Client: The target is a bacterial type II toxin-antitoxin system toxin of the RelE/ParE family: MAYRVDISIPALADAEDAYFWVKHHSPTTAGDWYEGLLSAINSLENSPLRCPLAPENADVTLEVRQLLYGKRQQQYRVLFGIEYDDEAGEQIVRVYRIWHSARRKATAEDIKEGHVKQGP

The starting design is a 65-residue minibinder: DKAEKYREEARKAAEEYNSPQAQFLVKLFERILERFEDSGSFDDDELSELFFSFLKAVQKIIRRQ

In silico complex, binder last:
């Protein structure tokens, strides 16, 4: 069964920041890196449960999984969960954050920002 | 304006394939393009590379269909 993959506003901002970080450090490879990131995120439409629980899961109430993309200095963690989408009436894959692997663990607040589709 | 043309072409490509993932790719492309425009530090070669990387990502989604 294929899931619809929805990228949260914070995760879109994270992906944008990641692109410019990679372009600053590896300008000739940033395009291919960008394509690969998008393909990796899209792969979550199939079998997203193959991805292990993220370390953040111990500290948050949402089930958070991670997909690793990239290598070495360019490795990013795609933090996501499977959620019920009220508008579609179905479960979806929601990408909460896309953070560099060297970055600190996300807090419950960081994940909550990627979970909430609209503010109160 | 080349940025506006690329923006229109990206939206058209995503709509033609009618894929939710392609629509999110368009949103990301548009955010990156807007940041280039806001900074005032972009060139046509960088825009072309970004646009073709976007097209390659969309084509990979379609081939999986």
């Amino acid at each position: 069964m294929a899931y619809r993959v929805d990228i949260s506003i914070p995760a879109l901002a994270d992906a944008e920041d990641a692109y410019f970080w990679v372009k600053h450090h590896s300008p000739t490879t940033a395009g291919d890196w960008y394509e690969g990131l998008l393909s990796a995120i899209n792969s979550l439409e199939n079998s997203p449960l193959r991805c292990p629980l993220a370390p953040e899961n111990a500290d948050v109430t949402l089930e958070v999984r991670q997909l690793l993309y990239g290598k070495r200095q360019q490795q990013y963690r795609v933090l996501f969960g499977i959620e019920y989408d009220d508008e579609a009436g179905e479960q979806i894959v929601r990408v909460y954050r896309i953070w560099h692997s060297a970055r600190r663990k996300a807090t419950a607040e960081d994940i909550k920002e990627g979970h909430v589709k609209q503010g109160p | 304006d080349k940025a506006e043309k690329y923006r229109e072409e990206a939206r058209k490509a995503a709509e033609e394939y009618n894929s939710p993932q392609a629509q999110f790719l368009v949103k990301l492309f548009e955010r990156i393009l807007e940041r280039f425009e806001d900074s005032g530090s972009f060139d046509d070669d960088e825009l072309s590379e970004l646009f073709f990387s976007f097209l390659k990502a969309v084509q990979k989604i379609i081939r999986r269909q």

Where does it sit?

Consultant: Its second and third helices lie across a mostly helical face of the target. Target L12, Y19, F20, Y34 and L38 offer nonpolar surface, bordered by the charges of E16, D17, K23, D32, E35 and E45. Every structure and binding change here comes from a structure prediction model's assessment of the interface, not from measurement.

Client: Binder F36 rests against target Y19, F20 and K23. Following F36L, how does binding compare with the starting design?

Consultant: It is predicted to bind better, so this mutant becomes the running best. L36 touches only target F20. Leucine may fit this spot more comfortably than a ring, though the contacts alone don't explain the gain.

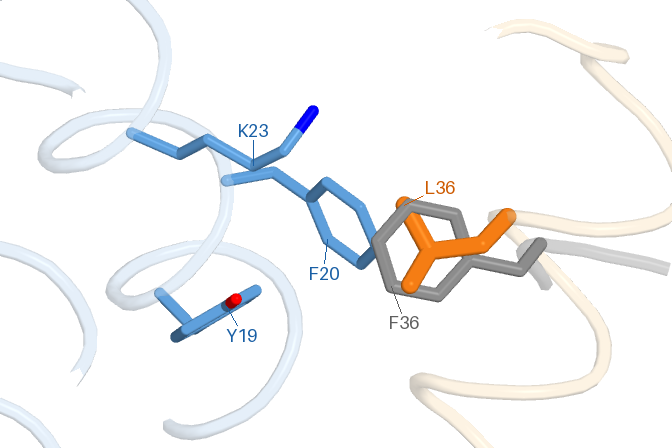
F36L beside target Y19, F20 and K23, with the old side chain gray, the new one orange and target residues blue. Dashes in these pictures mark polar contacts in a single prediction; a bond that most other predictions lack is treated as absent in the text.

Client: Binder L50, in helix 3, lies against target Y19 and Y34. Is L50V expected to keep, gain or lose binding?

Consultant: Likely to keep it, and the running best stays. Valine reaches only Y19, while binder E49 gains a salt bridge to target K23. A shorter nonpolar side chain seems sufficient.

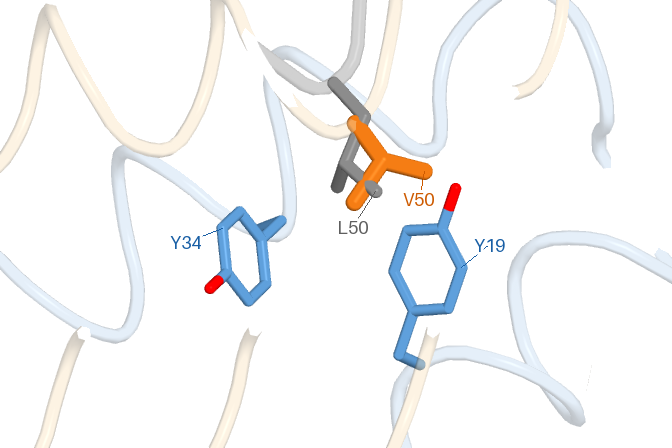
L50V with target Y19 and Y34.

Client: What does L50R, at that same leucine between the tyrosines, do to affinity?

Consultant: It lowers predicted affinity sharply, and no reliable complex emerges. Arginine probably forces a long, charged side chain into a patch suited to leucine or valine.

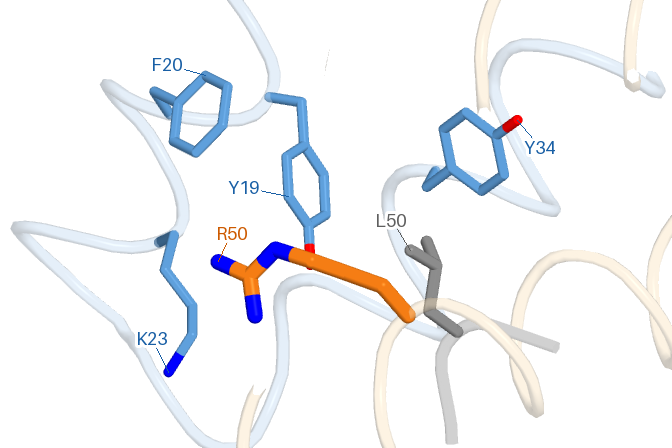
L50R with target Y19, F20, K23 and Y34.

Client: Binder I32, in helix 2, nestles among target Y19, F20 and Y34. Would I32W make a stronger or weaker binder?

Consultant: Much weaker, by prediction, with the binder's placement uncertain. Tryptophan is presumably too bulky for the space among three aromatic rings.

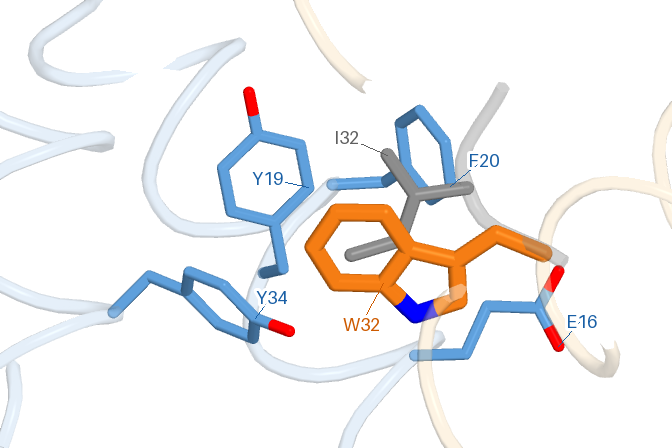
I32W with target E16, Y19, F20 and Y34.

Client: Binder R64, near the end of helix 3, forms a salt bridge with target E45. Is binding enhanced by R64S?

Consultant: No, computed binding is essentially unaltered, so we keep arginine. Serine hydrogen-bonds to target N42 instead, suggesting that this peripheral salt bridge is replaceable.

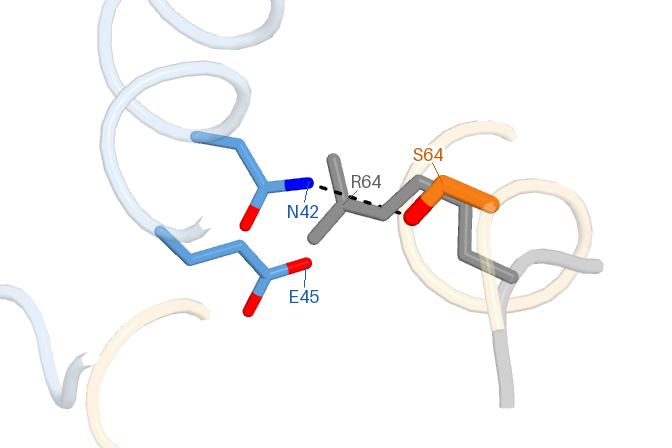
R64S with target N42 and E45, the old binder overlaid on the new pose.

Client: Binder R35 bridges to target E16 and D17, and both it and L36 touch target F20. Do R35E and L36W together disrupt association?

Consultant: Yes, modelled association is badly disrupted, leaving no dependable pose. Glutamate would face two acids and tryptophan might crowd F20, but this mutant cannot separate the effects.

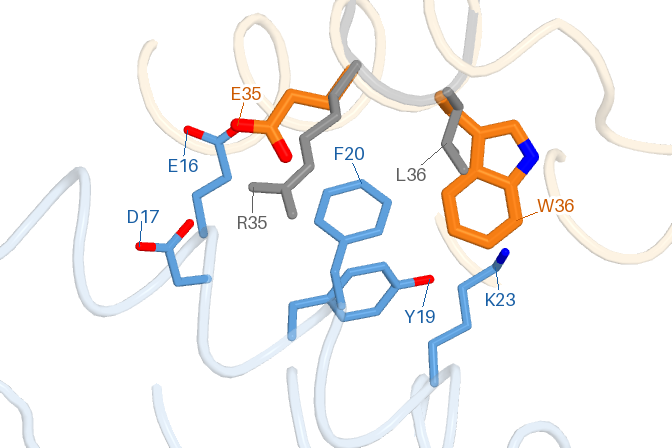
R35E and L36W overlaid on the earlier pose, with target E16, D17, Y19, F20 and K23.

Client: Binder P20, early in helix 2, touches target R4. How does P20E compare with the running best?

Consultant: It is predicted to bind comparably and isn't kept. Glutamate forms a salt bridge with R4 but also approaches target D6, so attraction and repulsion may cancel. A few new contacts elsewhere bring no evident benefit.

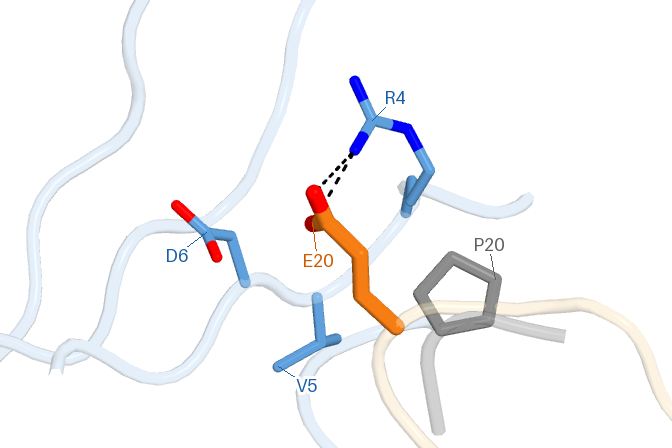
P20E with target R4, V5 and D6.

Client: Back to binder R35, with its two acidic partners and its contact with target F20. Should R35Y keep, gain or lose binding?

Consultant: Likely to lose a great deal, and the model finds no convincing arrangement. Tyrosine could offer F20 a ring, but lacks the charge to pair with target E16 and D17.

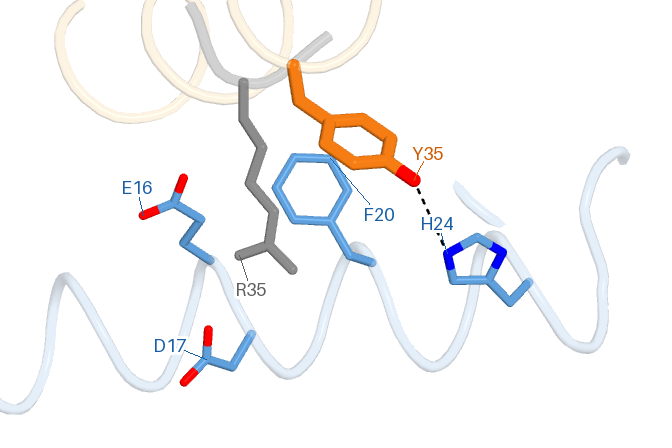
R35Y with target E16, D17, F20 and H24.

Client: Binder E46 pairs with target K23, while binder S53 touches target Y34 and hydrogen-bonds to the backbone of target G31. What do E46K and S53L together do to affinity?

Consultant: They lower it steeply in the prediction, and the binding mode becomes unclear. Lysine facing K23 would turn attraction into repulsion, and leucine might fit poorly. Either or both could be responsible.

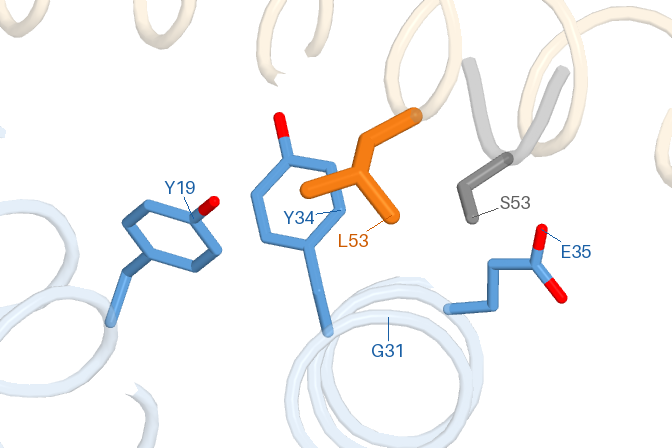
S53L with target Y19, G31, Y34 and E35.

Client: Suppose only that serine, beside target G31 and Y34, changes. Would you call S53I stronger or weaker?

Consultant: Stronger, as modelled, and it becomes the running best. Isoleucine gives up the hydrogen bond and lies against target G31, Y34 and E35, plausibly covering the surface that glycine leaves open. Binder S41 and E46 gain hydrogen bonds to target K23 and Y19, respectively. Meanwhile binder A57 leaves target L38, binder K60 loses its bridge to target E35, and binder E49 comes near the like charge of target D32.

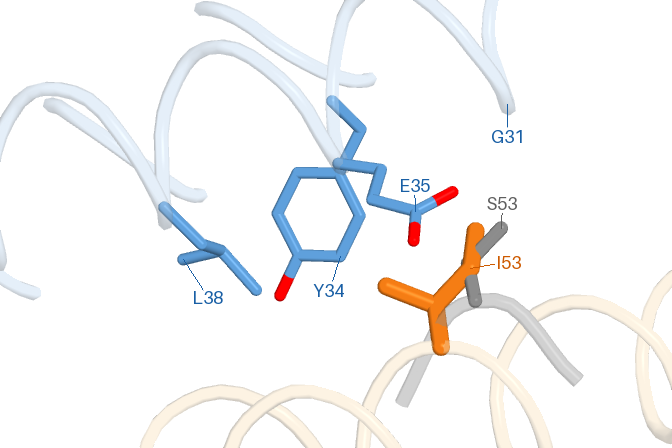
S53I with target G31, Y34, E35 and L38.

Client: Binder L36 still leans on target F20. Is binding enhanced by L36Y?

Consultant: No, predicted binding is greatly diminished. Tyrosine makes no lasting target contact, and the new hydrogen bonds from binder S41 and E46 vanish, although binder K60 regains its bridge. Since leucine also outperforms phenylalanine, rings probably fit awkwardly here.

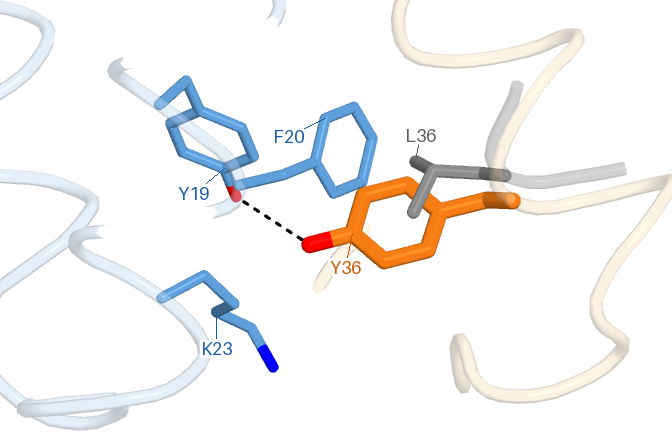
L36Y with target Y19, F20 and K23.

Client: Binder K2, in helix 1, has no consistent contact with the target. Does K2L disrupt association?

Consultant: No, association is predicted to improve, making this the running best. Leucine doesn't engage the target either, so the contacts offer no explanation.

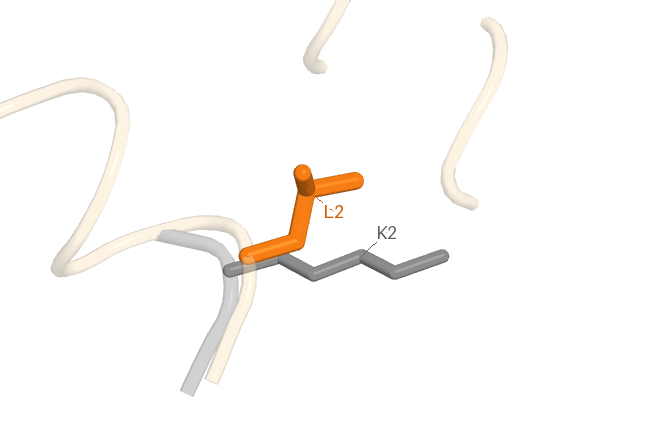
K2L, with no target residue near enough to draw.

Client: How does R35I, replacing the binder arginine that meets target E16, D17 and F20, compare with the running best?

Consultant: Predicted binding is far worse, with no trustworthy pose. Isoleucine is short and uncharged, so it would leave both acids without this partner.

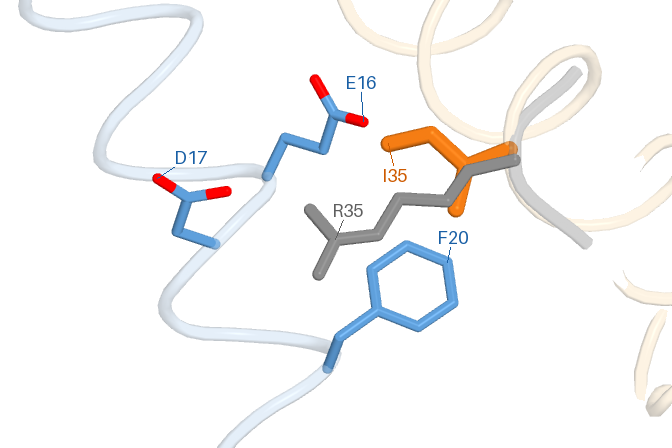
R35I overlaid on the earlier pose, with target E16, D17 and F20.

Client: Take R35M with R64Y, changing both that arginine and the binder arginine paired with target E45. Keep, gain or lose?

Consultant: A heavy loss is expected, and the complex is again unresolved. Methionine offers length without charge. The other substitutions at binder 35 make it the likelier cause, but R64Y isn't tested alone.

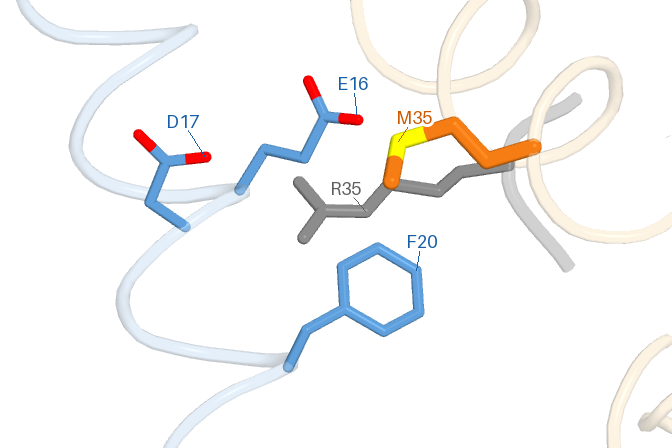
R35M with target E16, D17 and F20.

Client: Binder F24 now touches target D6 and I7, and binder E49 sits near target D32. What do F24S and E49Q together do to affinity?

Consultant: They raise predicted affinity, and both join the running best. S24 touches target L12, which binder R31 no longer contacts. Q49 rests on target G31 and hydrogen-bonds to D32. Trading repulsion for a hydrogen bond is a plausible benefit, but neither mutation can be credited separately.

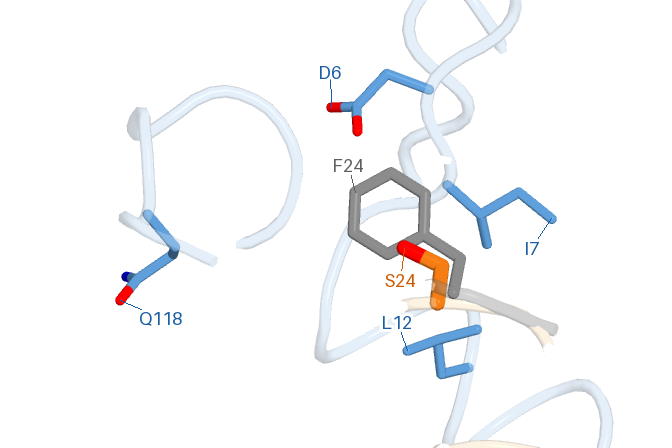
F24S with target D6, I7, L12 and Q118.

Client: Binder Q59, in helix 3, makes no regular target contact. Is Q59E stronger or weaker?

Consultant: Neither; predicted binding is comparable, and glutamine stays. Glutamate also remains clear of the target, which probably explains the indifference.

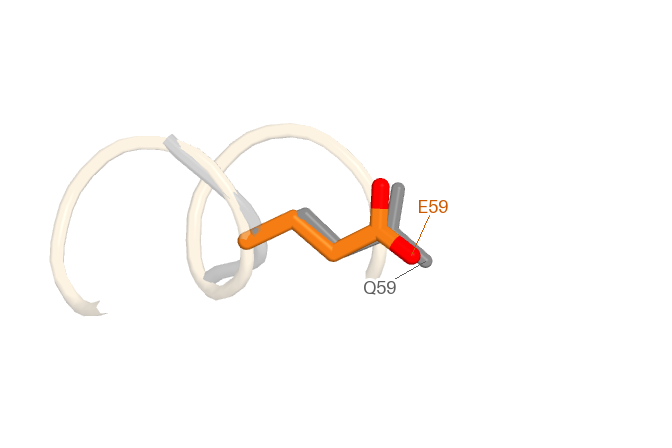
Q59E, with no target residue within drawing range.

Client: Which design comes out best overall?

Consultant: The one carrying K2L, F24S, F36L, E49Q and S53I. It has a confidently modelled interface and is predicted to bind far better than the start: DLAEKYREEARKAAEEYNSPQAQSLVKLFERILERLEDSGSFDDDELSQLFFIFLKAVQKIIRRQ

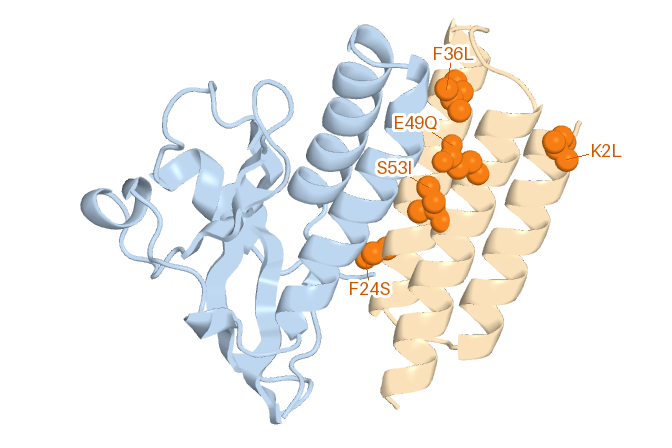
The final complex, target pale blue and binder pale orange, with side chains that differ from the start as orange spheres.

Client: So what does this target want from a binder?

Consultant: The predictions favor medium-sized aliphatic side chains against the target's Y19, F20 and Y34: isoleucine at binder 32 and 53, leucine at 36, and leucine or valine at 50. Binder L28 extends that patch toward target L12, though it is never varied.

Around this core they favor matched polar groups, above all binder R35 against target E16 and D17, since every mutant replacing it fares far worse. Binder E46 pairs with target K23, and neutral Q49 suits target D32 alongside a small serine at binder 24, although those three positions are only tested in double mutants. Binder 20, 59 and 64 tolerate the single substitutions tried.

They disfavor tryptophan at binder 32, aromatic rings at 36, arginine at 50, and any loss of the positive charge at 35.